# Reading a nanobody interface with ribosomal protein L28

The target was 50S ribosomal protein L28 from Cyanophyceae: MKLKIIGKCGSLNQFVRKVKNSKGQIVLYPKVKGQRNPNNPRHWAWNLTWKDKVDDKFISRSTNVPPGRVSQVKAMILENLDISEIQAFLKR

The starting binder was a nanobody: EVQLLESGGGEVQPGGSLRLSCAASGFTFSTYSMSWYRQAPGKQREWVSVILNGGFTFYAESVKGRFTISRDNAKNTLYLQMSSLRAEDTAVYYCVRGWVGTGTMDDEGRKYWGQGTLVTVKP

A model of the two together, with the target as the first chain:
Amino acid sequence: MKLKIIGKCGSLNQFVRKVKNSKGQIVLYPKVKGQRNPNNPRHWAWNLTWKDKVDDKFISRSTNVPPGRVSQVKAMILENLDISEIQAFLKR
Amino acid sequence: EVQLLESGGGEVQPGGSLRLSCAASGFTFSTYSMSWYRQAPGKQREWVSVILNGGFTFYAESVKGRFTISRDNAKNTLYLQMSSLRAEDTAVYYCVRGWVGTGTMDDEGRKYWGQGTLVTVKP
């Protein structure tokens, strides 16, 4: 199940990474014991996505969000903070 | 029941200072982001500042360097220290409870608003 928190300046996205192992099998990351819980951020991968305007074109950008910072980034998205503020927070 | 009670508003001269307070009850204060919003006469409500549950702070460009948001989790109190006040800062200031700092993603961030406290900066 994918969740997307949409703000004015960008989106916070919940997903799983699909990785092919040496045996050709698809493995899902992060690894989870049992079923993934939608309400446990550590069961998921997260990224922040936004668009930059460059030479009258919109370019898609993304960066990973650590699970421990998900609640703060959600709050920043819902407050419609500028993407530069969220990026600066993530570099701390 | 969530309650937010603002205080500290009043009249002040340009260049002056005020400290707003917001007493919070009815929820676990330390787990929520807390914000200040303001509404000037005839204007739309605007965001002023936010403090996250981890203590990180952010400000609207119009108030950066003049306003400082803080919280005291032991006293369940949110603060806004305003300095270098200008006529354009005249507004009703609202204390706002934002979103819980847990991992749940199904909470769309129902905001709870105080009644507001009036700040008047004399022209």

The site was largely helical, running from target Val70 to Phe89 and mixing hydrophobic side chains with charged and polar ones. Target Asn39, Pro41 and Trp46 lay alongside. Numbering is sequential along each chain, with no antibody scheme. Every structure and binding change here was computed rather than measured.

Each variant was compared with the parent sequence, the best design up to that point. The first parent had no reliable pose on the target.

## V50I/L52T/N53F

When the binder underwent V50I/L52T/N53F, its complex was predicted to form less readily. These CDR2 swaps enlarged one hydrophobic side chain, shortened another and replaced an amide with a ring. Neither design docked convincingly, so contacts offered no explanation.

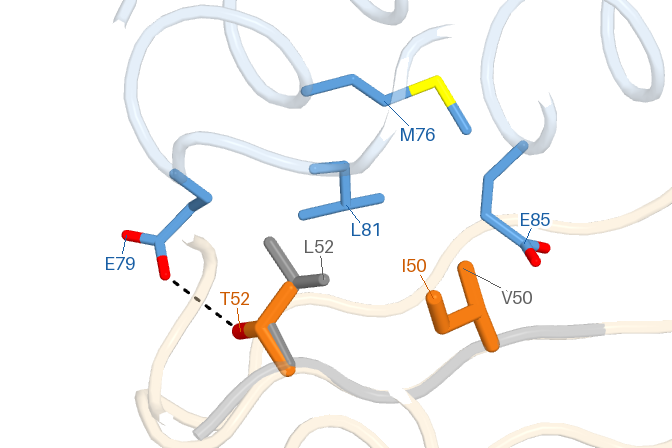
L52T and V50I near target Met76, Glu79 and Leu81, with the old binder laid onto the new pose, old side chains gray, new ones orange and target residues blue. Throughout, dashed lines are the polar contacts of just the one model drawn; the text counts only contacts that most of the models share.

## S35Y/G103A/D107N

With S35Y/G103A/D107N, predicted binding weakened. CDR1 gained a bulky ring, while CDR3 lost a flexible glycine and a negative charge. The pose stayed uncertain.

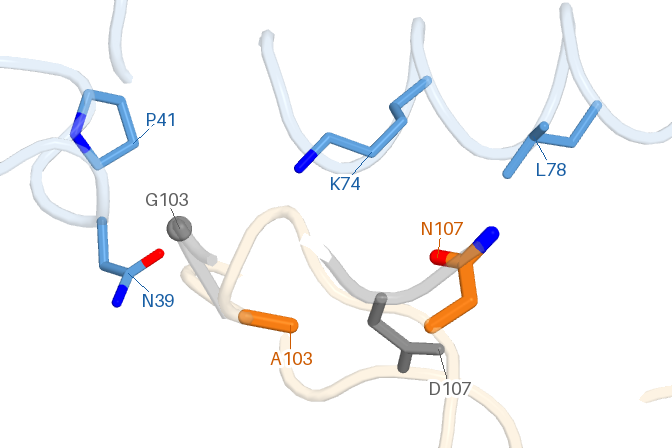
G103A and D107N near target Asn39, Pro41, Lys74 and Leu78.

## S35A/G101R/G103D

For S35A/G101R/G103D, the computed consequence for complex formation was a loss. CDR1 gave up a hydroxyl, and charged residues replaced two CDR3 glycines. That may have restricted the loop, but no dependable pose supported the idea.

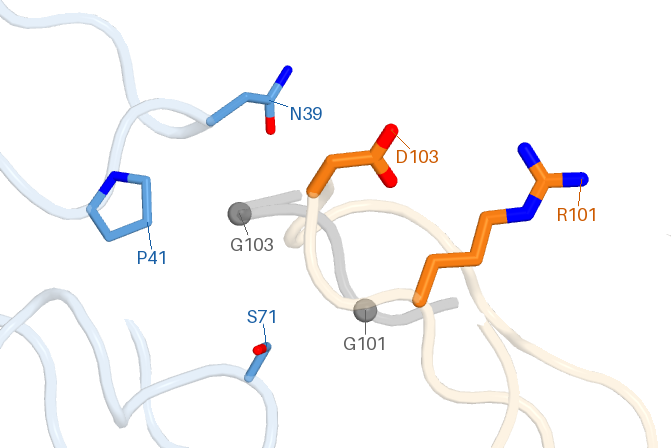
G101R and G103D near target Asn39, Pro41 and Ser71.

## V50K/W99I/M105L

After V50K/W99I/M105L, the complex was expected to form less readily. A positive charge entered CDR2, and CDR3 traded its indole and thioether for branched hydrocarbons. The binder's placement remained unresolved.

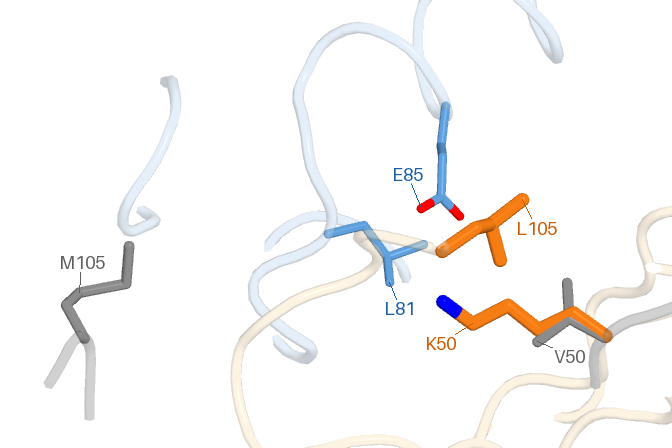
M105L and V50K with target Leu81 and Glu85, the old binder laid onto the new pose.

## S33G/F58M/E108D

With S33G/F58M/E108D, modelled binding weakened. The swaps removed a CDR1 hydroxyl and a CDR2 ring and shortened a CDR3 acid. There were no trustworthy contacts to show which mattered.

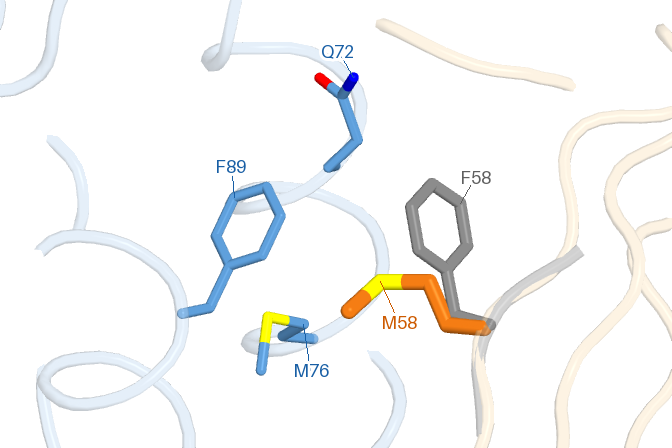
F58M near target Gln72, Met76 and Phe89, the old binder laid onto the new pose.

## L52Y/W99L/D107L

For L52Y/W99L/D107L, the predicted consequence was a loss. CDR2 gained an aromatic ring, and leucines replaced a tryptophan and an acid in CDR3, still without a settled pose.

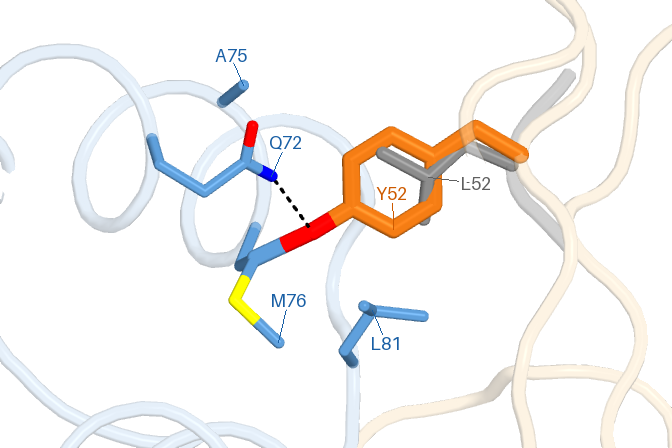
L52Y near target Gln72, Ala75 and Met76, the old binder laid onto the new pose.

## S35R

When the binder underwent S35R alone, its complex was predicted to form less readily. A long cation apparently suited this CDR1 position less than a small hydroxyl, though the geometry was uncertain. The starting design remained the parent sequence.

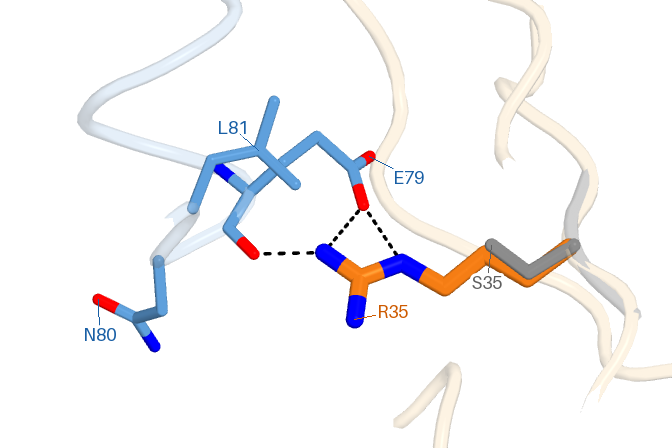
S35R near target Glu79, Asn80 and Leu81, the old binder laid onto the new pose.

## W99F/T104P/M105Y

With W99F/T104P/M105Y, predicted binding improved greatly, and a credible pose appeared. In CDR3, Phe99 rested against target Ala75 and Leu78, Pro104 grazed target Leu3, and Tyr105 met target Asn39.

Phenylalanine suited that hydrophobic patch, and proline may have steadied the loop by restricting its backbone. No swap could take sole credit, and all three entered the parent sequence.

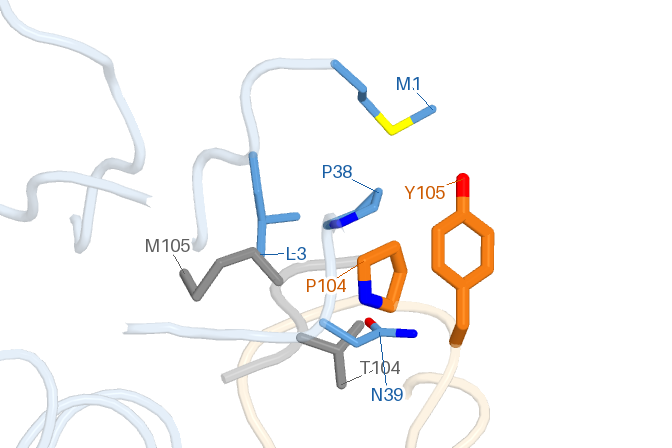
M105Y and T104P near target Leu3, Pro38 and Asn39, the old binder laid onto the new pose.

## Y105M

For Y105M, the computed consequence was a gain. Tyr105 in CDR3 had leaned on target Asn39, whereas the restored methionine held no consistent contact, so the contacts did not explain the improvement. Met105 was kept, leaving the parent sequence with only W99F/T104P relative to the start.

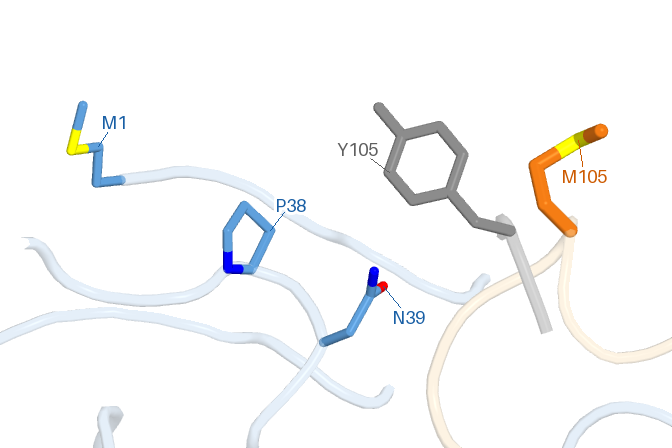
Y105M near target Met1, Pro38 and Asn39.

## S33G/F56E/G101D

After S33G/F56E/G101D, the complex was expected to form far less readily, and the pose became unreliable. Binder Phe56 in CDR2 had lain against target Phe89. Binder Ser33 had brushed target Ala75, and binder Gly101 had skimmed target Ser71 and Lys74. Replacing an aromatic partner with a carboxylate was a plausible cost, though the other swaps could have contributed.

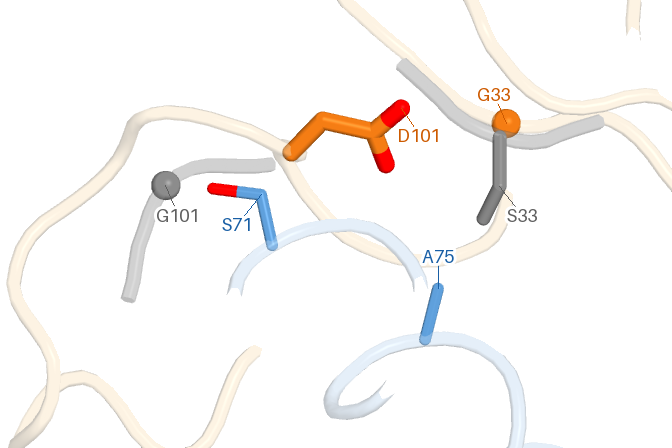
G101D and S33G near target Ser71 and Ala75.

## S33W/F58H/G101Y

With S33W/F58H/G101Y, modelled binding weakened sharply, leaving no clear pose. Phe58 in CDR2 had nestled among target Met76, Leu81 and Phe89, a greasy surface probably less suited to polar histidine. Large rings at binder positions 33 and 101 might also have crowded the helix.

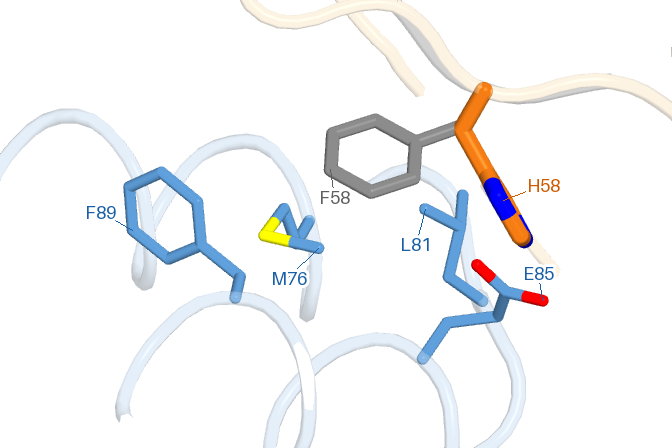
F58H near target Met76, Leu81, Glu85 and Phe89, the variant laid onto the earlier pose.

## L52Q/G103D/K111R

For L52Q/G103D/K111R, the predicted consequence was a large loss, with no secure placement. Binder Leu52 had pressed against target Gln72 and Met76. In CDR3, Gly103 had made a backbone hydrogen bond to target Lys74, and Lys111 a salt bridge with target Glu79. Added polarity, a less flexible backbone or a reshaped cation could each have disturbed these contacts.

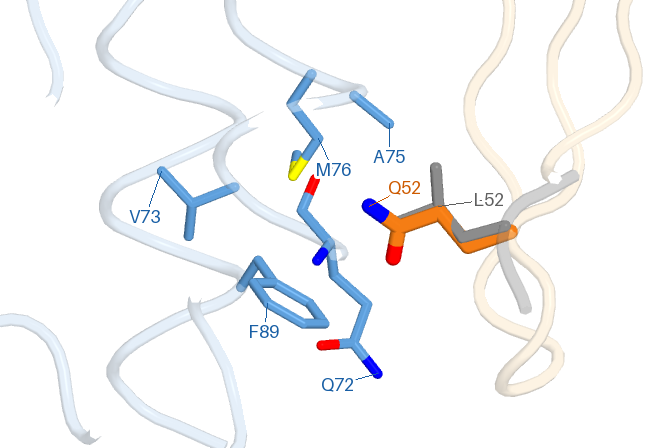
L52Q near target Gln72, Ala75 and Met76, the variant laid onto the earlier pose.

## S33A/F99W/G101L

When the binder underwent S33A/F99W/G101L, its complex was predicted to form far less readily. Binder Ser33 lost its hydroxyl beside target Ala75, the ring facing target Ala75 and Leu78 grew, and leucine replaced the glycine beside target Ser71 and Lys74. Without a reliable new pose, the cause stayed open.

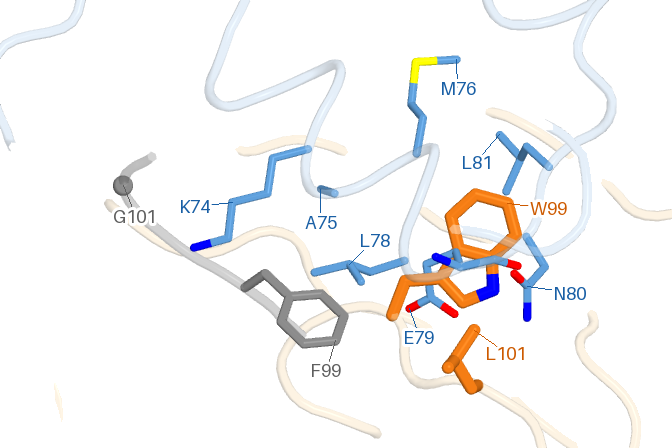
F99W and G101L near target Lys74, Ala75, Leu78 and Glu79, the variant laid onto the earlier pose.

## G101L/G103V/M105S

With G101L/G103V/M105S, predicted binding held about steady. In CDR3, Leu101 reached target Gln72, Val103 made a backbone hydrogen bond to target Ser71 in place of the one to Lys74, and Ser105 brushed target Leu3 and Lys74.

Binder Phe99 gained packing with target Glu79, as did binder Pro104 with target Pro41 and Trp46. However, binder Thr102 left target Pro41 and Val70, and binder Asp107 lost its salt bridge to target Lys74. The changes seemed to cancel, and the parent sequence stayed.

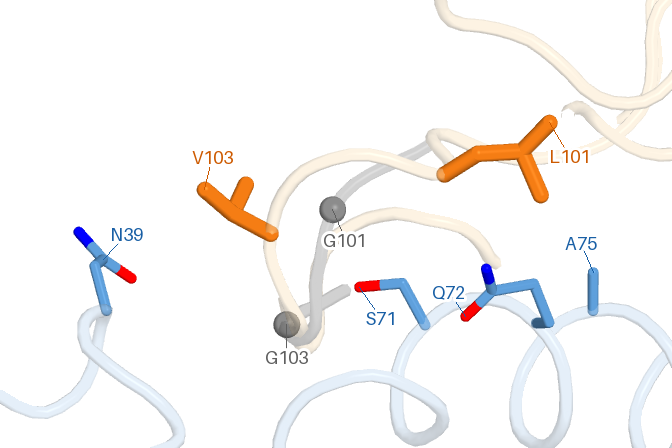
G103V and G101L near target Asn39, Ser71 and Gln72, the old binder laid onto the new pose.

## F99W/G101L/R110L

For F99W/G101L/R110L, the computed consequence was a gain, and these CDR3 swaps were carried forward. Trp99 kept the contacts with target Ala75 and Leu78 and extended to Lys74 and Glu79. Binder Leu101 lay against target Gln72. Binder Arg110 had lacked a steady partner, but Leu110 met target Glu79, plausibly along its nonpolar stem.

The pose shifted. Binder Phe56 reached target Arg92, and binder Met105 gained packing and a backbone-to-backbone hydrogen bond with target Asn39. Binder Val100 lost its backbone bond to target Lys74, and binder Thr102 left target Pro41 and Val70.

The same F99W/G101L pair had fared badly alongside S33A. Keeping Ser33, adding Leu110, or both evidently made the difference.

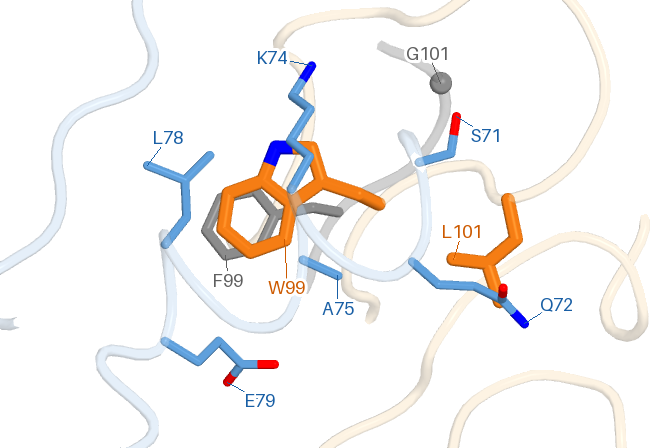
F99W and G101L near target Gln72, Lys74, Ala75, Leu78 and Glu79.

## S35D/F56E/L110R

After S35D/F56E/L110R, the complex was expected to form far less readily, and its pose was no longer dependable. Binder Ser35 had hydrogen-bonded to target Glu79, which an aspartate would probably repel. The other swaps removed the ring against target Phe89 and Arg92 and the leucine against Glu79. Their costs could not be separated, and none was kept.

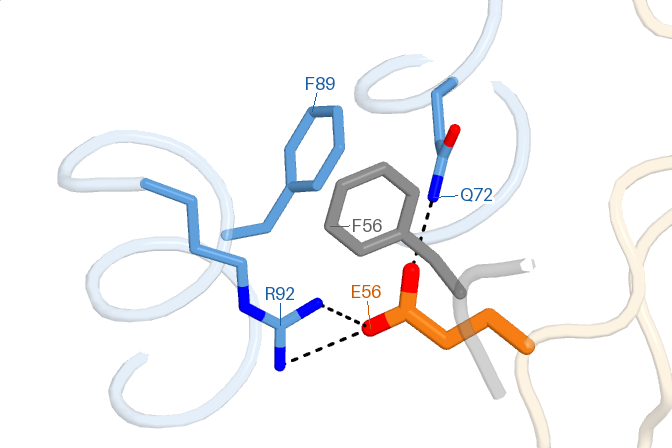
F56E near target Gln72, Phe89 and Arg92.

## The resulting design and the target's preferences

The best design carried G101L/T104P/R110L relative to the start and was predicted to bind far better: EVQLLESGGGEVQPGGSLRLSCAASGFTFSTYSMSWYRQAPGKQREWVSVILNGGFTFYAESVKGRFTISRDNAKNTLYLQMSSLRAEDTAVYYCVRGWVLTGPMDDEGLKYWGQGTLVTVKP

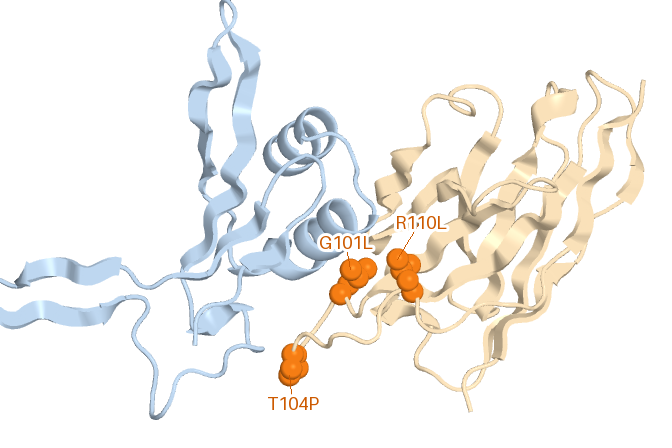
The whole final complex, with the target pale blue, the binder pale orange and side chains differing from the start as orange spheres.

The predictions favored a hydrophobic face against the target's helices. Aromatic Phe56 and Phe58, with aliphatic Val50 and Leu52, covered the patch formed by target Met76, Leu81 and Phe89. In CDR3, the favored combination was an aromatic residue at 99 over target Ala75 and Leu78, leucines at 101 and 110, Pro104, and Met105 against target Asn39, Pro41 and Trp46. Of these choices, only methionine over tyrosine at 105 was tested alone.

Polar partners completed the modelled interface. Binder Ser35 and framework Tyr37 and Trp47 hydrogen-bonded to target Glu79, as did binder Asn53 to target Gln72. Framework Lys64 paired with target Glu85, and binder Asp106 made a backbone hydrogen bond to target Lys74.

The predictions disfavored arginine at binder position 35. More tentatively, since these swaps came in groups, they argued against acids at 35 or 56, polar residues at 52, losing the phenyl ring at 58, and replacing Ser33.